Engineer: This site on a bacterial O-methyltransferase mixes charged and amide side chains with a few greasy ones, across helices and a strand. How does a binder cover the greasy parts without leaving polar groups buried and unpaired?

The target sequence is MEFQKIMEDLERFGIKNDLAQSDKSKKYLNITRDTGEFLSVLVKATGARRILEIGTSNGYSTIWLASALPDDGKVYTIEANPQKIEEASLNFNQTHTSSKIVQLVGDVTEVLSDVPESMDFIFLDADRKTYVSLADGLFNLLKTGGLLVCDNATSHADELSEFRAWVSSQQNLSVSLVPVGKGELLIYKGEK

The starting 64-residue minibinder is QFELPYVIDPDKLKKVARRRMKMIRLLDPGEDGEESIKRYEKYIKRLDESGDDDDDVIRVYQRV

In silico complex, binder last:
């Protein structure tokens, strides 16, 4: 009950903030609630224990992911913006999810080399035009049998064209675009 | 390699919460905003009353 109320607060405040801000860097750009629910079910159904998230923002999606994990699970989440790191920390503490979250601060291209290998689950929620340049690293970190989920795949499909072309060129990747929220692109890593 | 766990202390958390409450008063006036503010007030009081708790430790890692 208390957790649910806090998540409703974050959802409402995120919408209100983003409507009021003209500066994109001050927007949270949170996932929709139904996307959060969808991710929670996926984490549980896949039995994921180690999650990598690219793009923390204020941590709304991070909490959905972490709350779906078993007690010893971890979400590694990458964010470069110091103000957003502080706001995410507040939200993680308030929801009691901090023990399941590892915040990694910095530019993704530099931080990714420090992420532990063998991720069960990866969530992409950052600058979509950069995904193609990150793709080799991300899929090397993802275990065989793991799942990558890319947010905004319908609403911002044009920004993902290079990434999707790269994915299509990989023989071992299975892809499905799911019409939840703003479009969730699911990518399964099979055996080569 | 990461430098060390960066711990965000309760004083910082209270400052961030108070800033959030100010923004809620501005952006979300009304019953829903007031209920949110009450939850942040309760949260701040909890931080004042809490001792050291591992669940309240926030680990933030920066590259060296």
């Amino acid at each position: 009950m208390e957790f649910q109320k806090i998540m409703e607060d974050l959802e409402r405040f995120g919408i209100k903030n983003d409507l009021a801000q003209s500066d994109k860097s001050k927007k949270y750009l949170n996932i929709t609630r139904d996307t959060g629910e969808f991710l929670s079910v996926l984490v549980k159904a896949t039995g994921a224990r180690r999650i990598l998230e690219i793009g923390t923002s204020n941590g709304y999606s991070t909490i959905w992911l972490a709350s779906a994990l078993p007690d010893d699970g971890k979400v590694y989440t990458i964010e470069a913006n110091p103000q957003k790191i502080e706001e995410a920390s507040l939200n993680f503490n308030q929801t009691h999810t901090s023990s399941k979250i590892v915040q990694l601060v910095g530019d993704v291209t530099e931080v990714l080399s420090d992420v532990p290998e063998s991720m069960d689950f990866i969530f992409l929620d950052a600058d979509r035009k950069t995904y193609v340049s990150l793709a080799d690293g991300l899929f090397n970190l993802l275990k065989t049998g793991g799942l990558l989920v890319c947010d905004n795949a319908t609403s911002h499909a044009d920004e993902l064209s290079e990434f999707r072309a790269w994915v299509s060129s990989q023989q071992n990747l299975s892809v499905s675009l799911v019409p939840v929220g703003k479009g969730e692109l699911l990518i399964y890593k099979g055996e080569k | 390699q990461f430098e060390l766990p960066y711990v965000i202390d309760p004083d910082k958390l209270k400052k961030v919460a108070r800033r959030r409450m100010k923004m809620i008063r501005l952006l979300d006036p009304g019953e829903d905003g007031e209920e949110s503010i009450k939850r942040y007030e309760k949260y701040i009081k909890r931080l004042d009353e809490s001792g050291d708790d591992d669940d309240d430790v926030i680990r933030v890692y920066q590259r060296v």

Analyst: Each mutation probes that balance. All structures and binding changes here are computed, not measured.

Engineer: The first design combines F2V, R20Y and R46S. Binder Phe2 rests on target Leu104 and Asp114, and binder Arg46 grazes target Asn93. Arg20, in the binder's first helix, touches target Phe13, salt-bridges Glu87 and hydrogen-bonds Asn91. Is this design predicted to bind more or less avidly?

Analyst: Neither, by the prediction, so the start remains the running best. Val2 and Ser46 make no lasting contact, but Tyr20 hydrogen-bonds target Glu87 and Asn91 while packing against Leu10, Phe13 and Leu90. Gains and losses may cancel.

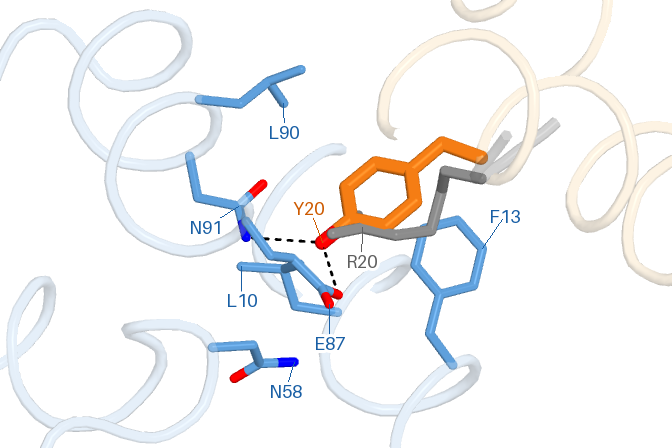
R20Y beside target Leu10, Phe13, Glu87, Leu90 and Asn91, with the old side chain gray, the new orange and the target blue. These views use one predicted model apiece and draw its polar contacts as dashes; some don't hold up in repeat predictions, and the text doesn't count them.

Engineer: Do F2H, R20S and I58G improve complementarity? Ile58, on the binder's second strand, lies against target Ser89 and Asn93.

Analyst: No, predicted binding worsens sharply. Ser20 loses its hold on the target, Gly58 barely reaches it, and His2 keeps only target Asp114. Smaller side chains probably leave gaps, though no single mutation can be blamed.

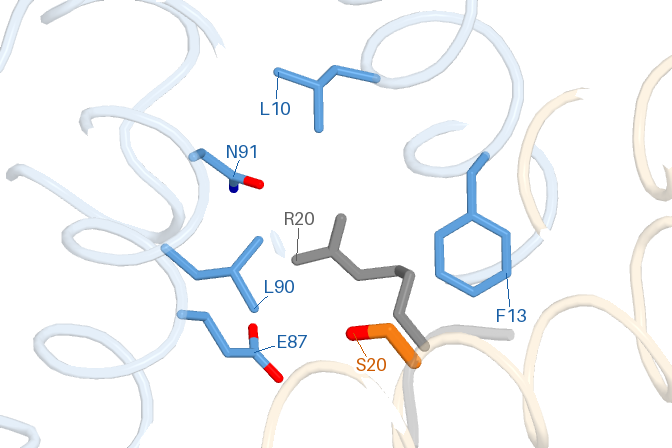
R20S with target Phe13, Glu87 and Asn91.

Engineer: Do R59T, V60Y and R63K, on that strand, beat the running best? Binder Arg59 has no stable partner, and Val60 touches target Ile85, Gln103 and Val105. Binder Arg63 hydrogen-bonds the backbone of target Glu110 and salt-bridges Asp114.

Analyst: No, they are predicted to be roughly equal. Thr59 adds a backbone hydrogen bond with target Gln103, perhaps offsetting Tyr60's loss of Ile85 and Lys63's loss of the salt bridge.

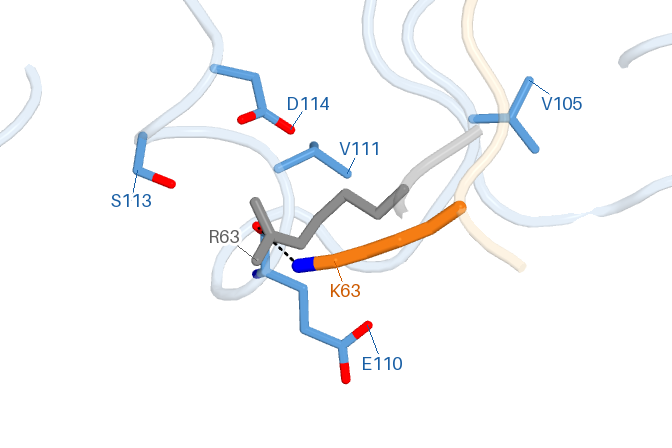
R63K with target Glu110 and Asp114.

Engineer: R63P alone removes the arginine that engages target Glu110 and Asp114. Is predicted binding more or less avid?

Analyst: It looks unchanged in the prediction. Pro63 settles against target Val111, so a small hydrophobic contact may substitute for the polar ones.

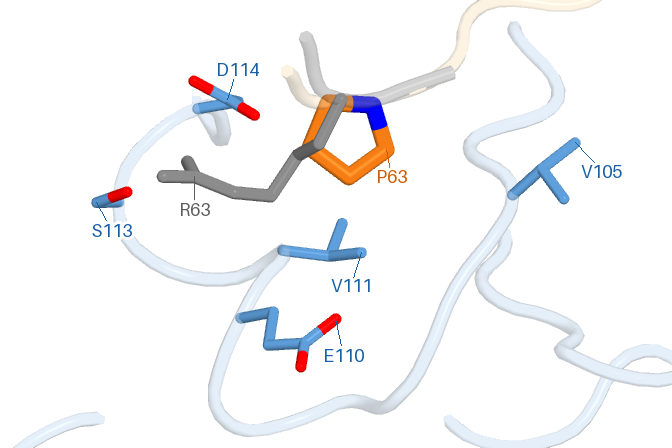
R63P with target Glu110, Val111 and Asp114.

Engineer: Asp28, in the loop between the binder's helices, salt-bridges target Arg12 and Lys16. Does D28E improve the fit?

Analyst: No, modelled binding holds level. Glu28 touches both, plus target Phe13, but bridges only to Arg12. The extra length seems to trade charge pairing for packing.

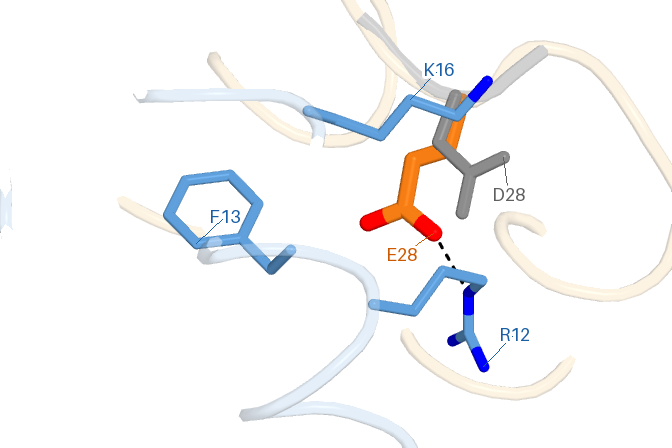
D28E with target Arg12, Phe13 and Lys16.

Engineer: Lys12, in the binder's first helix, packs and pairs with target Glu86. Is K12R an improvement on the running best?

Analyst: Yes, a predicted improvement, and it becomes the running best. Binder Arg12 makes the same contacts, while binder Arg19 loses its bridge to Glu86. Arginine's broad guanidinium may grip the carboxylate better, but the contacts alone don't explain the gain.

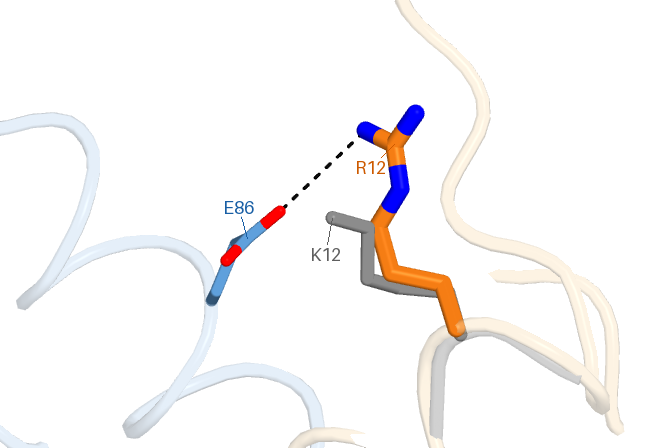
K12R with target Glu86.

Engineer: Binder loop residue Asp56 hydrogen-bonds target Asn93. What does D56N do to binding?

Analyst: Little, by the prediction, so it is set aside. Asn56 keeps the bond, which suggests the charge is dispensable.

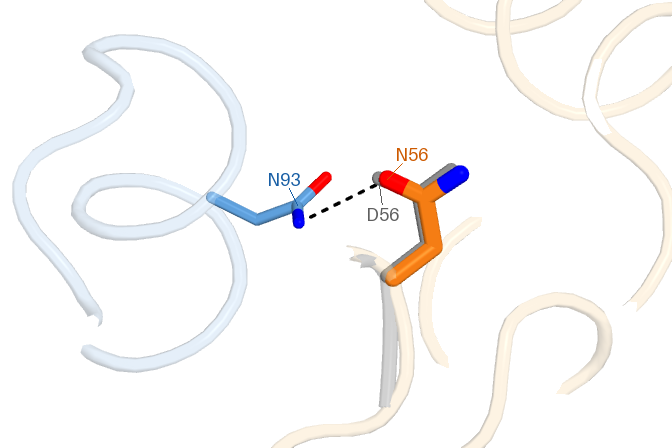
D56N with target Asn93.

Engineer: Leu13, in the binder's first helix, nestles against target Ser89, Leu90 and Asn93. Does L13Y improve complementarity?

Analyst: No, computed binding worsens. Tyr13 touches the same residues, but binder Arg12 stops packing on target Glu86 and binder Ala17 leaves target Leu90. The larger ring may prop the helix away.

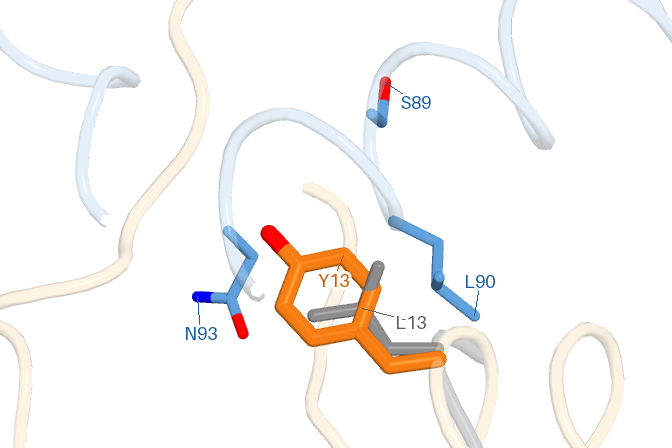
L13Y with target Ser89, Leu90 and Asn93.

Engineer: The binder's N-terminal Gln1 only brushes target Asp114. Does Q1G beat the running best?

Analyst: No, they are predicted to be about equal. Gly1 brushes it too, so the glutamine probably contributes little.

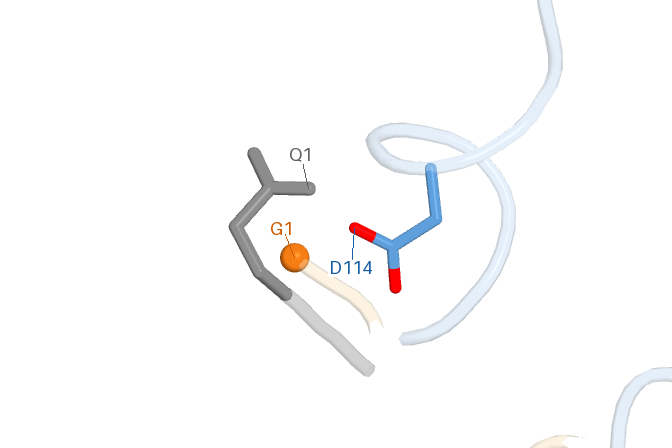
Q1G with target Asp114.

Engineer: R20F replaces the arginine that meets target Phe13, Glu87 and Asn91. Is the binder expected to hold more or less avidly?

Analyst: Far less avidly, the prediction says. Phe20 lies against target Glu87 and Leu90, but its ring cannot form the salt bridge or hydrogen bond. Tyrosine, whose hydroxyl can hydrogen-bond, was tolerated alongside other mutations, so this spot likely needs a hydrogen-bond donor.

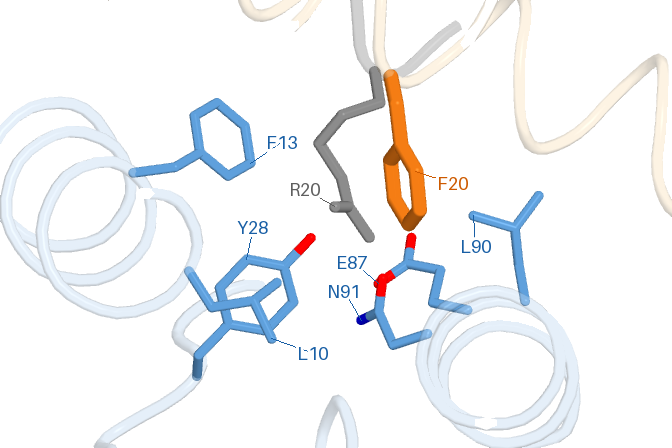
R20F with target Phe13, Glu87, Leu90 and Asn91.

Engineer: Leu27 ends the binder's first helix, against target Lys16 and Ala20. Does L27F fit better?

Analyst: No, predicted binding weakens. Phe27 adds target Phe13 and Asn17, while binder Leu13 loses target Asn93. The ring may shift the helix, though the contacts give no clear cause.

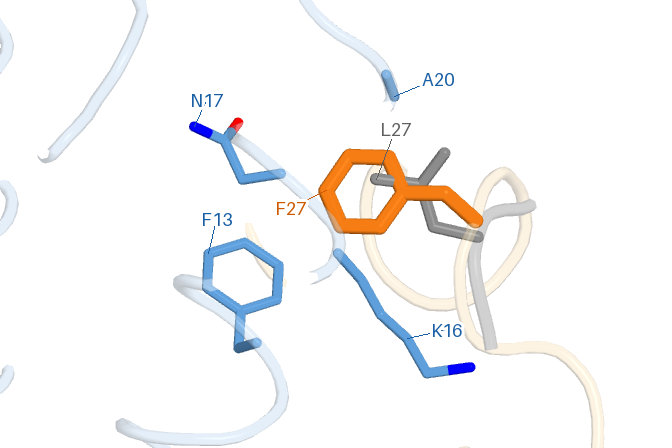
L27F with target Phe13, Lys16, Asn17 and Ala20.

Engineer: Are Y40W, R46Q and R63Q an advance on the running best? In the binder's second helix, Tyr40 touches target Gln94 and Arg46 now hydrogen-bonds target Asn93. Binder Arg63 still holds target Glu110 and Asp114.

Analyst: No, a predicted step backward. Trp40 adds target Leu90, Gln46 lets go, and Gln63 makes a backbone bond with target Val105 in place of its old contacts. Since proline was tolerated at 63, the helix mutations are likelier causes, but neither is isolated.

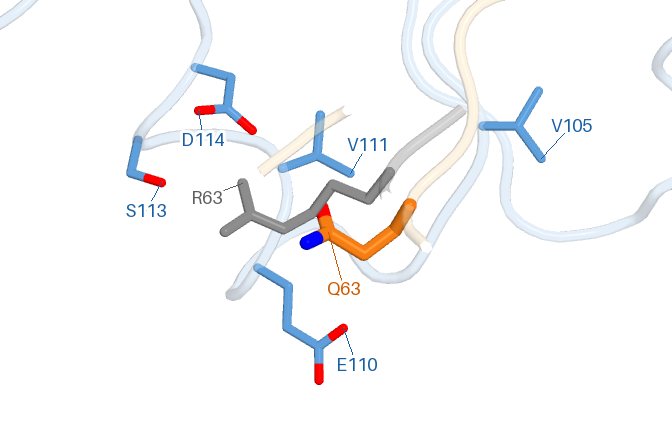
R63Q with target Val105, Glu110 and Asp114.

Engineer: Take R20K, R39N and Q62E. Binder Arg20 bonds to target Glu87 and Asn91, Arg39 touches target Lys5 and salt-bridges Asp9, and Gln62 rests on target Val105. Is the computed binding more avid or less?

Analyst: Less, as modelled. Lys20 keeps only target Phe13, Asn39 barely reaches its partners, and Glu62 stays on Val105. The lost salt bridges plausibly matter, and positive charge alone evidently doesn't preserve the bonds at 20.

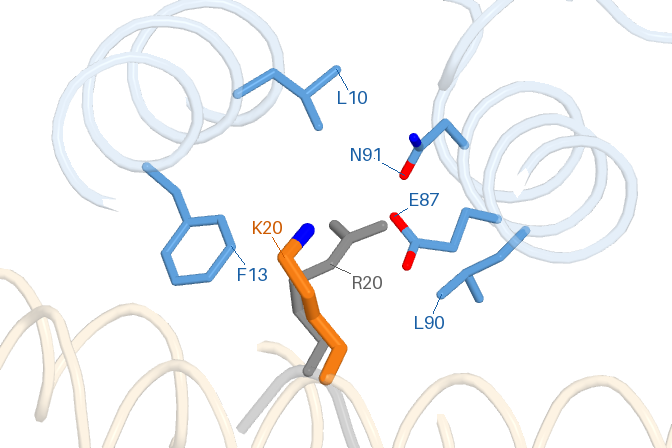
R20K with target Phe13, Glu87 and Asn91.

Engineer: Do Q1K, D55Y and I58K improve complementarity? Binder Gln1 skims target Asp114, Asp55 has a backbone hydrogen bond with target Asn93, and Ile58 covers target Ser89 and Asn93.

Analyst: No, binding is expected to worsen. Lys1 bonds to the backbone of target Asp114, but Tyr55 hardly meets Asn93 and Lys58 moves to target Ser98. Loosening around Asn93 may be the shared cost.

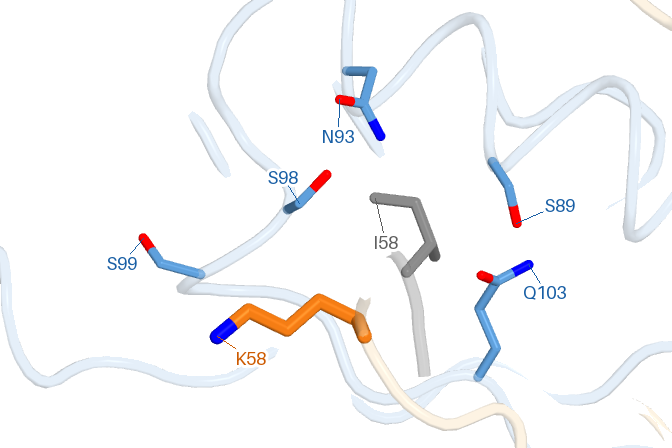
I58K with target Ser89, Asn93 and Ser98.

Engineer: Binder Gln62 leans on target Val105. Does Q62A surpass the running best?

Analyst: No, the prediction is roughly a tie. Ala62 keeps that contact, so the amide seems unnecessary.

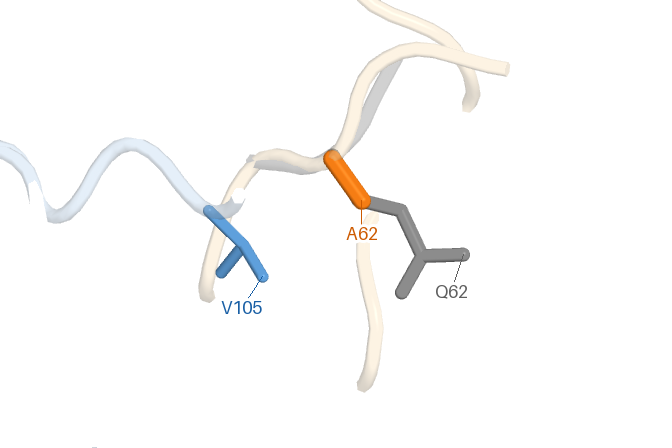
Q62A with target Val105.

Engineer: Now P5A, D56N and R63P. Pro5, on the binder's first strand, has no lasting target contact. Binder Asp56 bonds to target Asn93, and Arg63 to target Glu110 and Asp114. Is modelled binding more or less avid?

Analyst: More avid, the prediction suggests, and this becomes the running best. Ala5 grazes target Val105, Asn56 keeps its bond, and Pro63 meets target Val111. Binder Phe2 gains target Tyr76, Val115 and Pro116, although the second strand sheds some packing. D56N and R63P were each neutral alone, so removing Pro5 may let Phe2 settle, but the gain could require the combination.

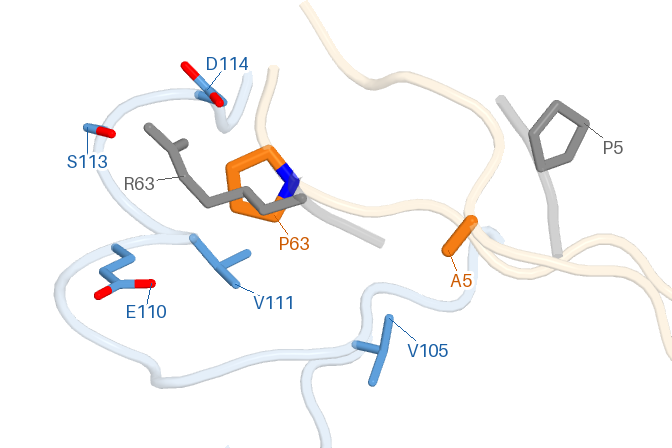
R63P and P5A with target Val105, Glu110, Val111 and Asp114.

Engineer: Ile8, on the binder's first strand, now touches target Glu86. Does I8L improve the fit?

Analyst: No, predicted binding is unchanged. Leu8 adds target Ser89, but binder Arg12 and Leu13 lose some packing, perhaps an even trade.

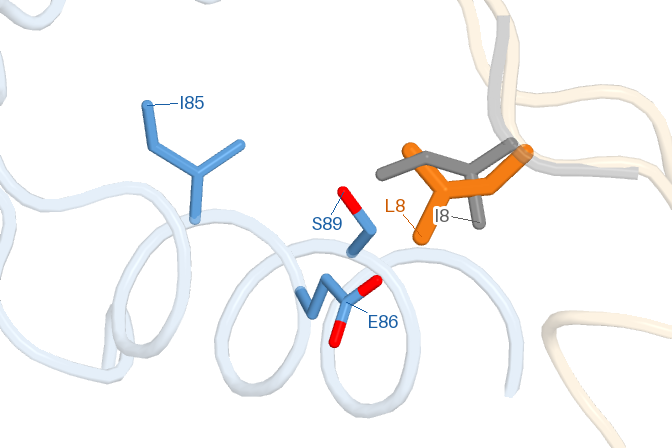
I8L with target Ile85, Glu86 and Ser89.

Engineer: Which design is best overall?

Analyst: The one carrying P5A, K12R, D56N and R63P, with a confidently modelled interface and far better predicted binding than the start.

Its sequence is QFELAYVIDPDRLKKVARRRMKMIRLLDPGEDGEESIKRYEKYIKRLDESGDDDDNVIRVYQPV

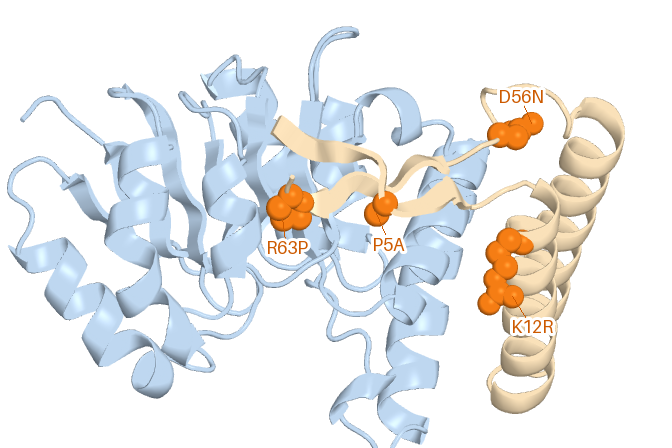
The final complex, with the target pale blue, the binder pale orange and the mutated side chains as orange spheres.

Engineer: What does this target want from a binder?

Analyst: The predictions favor arginine at binder position 12, facing target Glu86, and a long hydrogen-bond donor at 20 that reaches target Glu87 and Asn91. They prefer leucine to aromatic rings at 13 and 27.

The best design also seats Phe2 among target Tyr76, Leu104, Val115 and Pro116, and pairs the backbone of binder Tyr61 with target Gln103 and Val105. Binder Arg39, Arg46 and Ile58 look worth keeping, though they changed only in combinations. Binder positions 1, 8, 28, 56, 62 and 63 tolerate some substitution.

The main things to avoid are a purely hydrophobic ring at 20, extra bulk where leucine already fits, and trading paired polar groups for mere contact.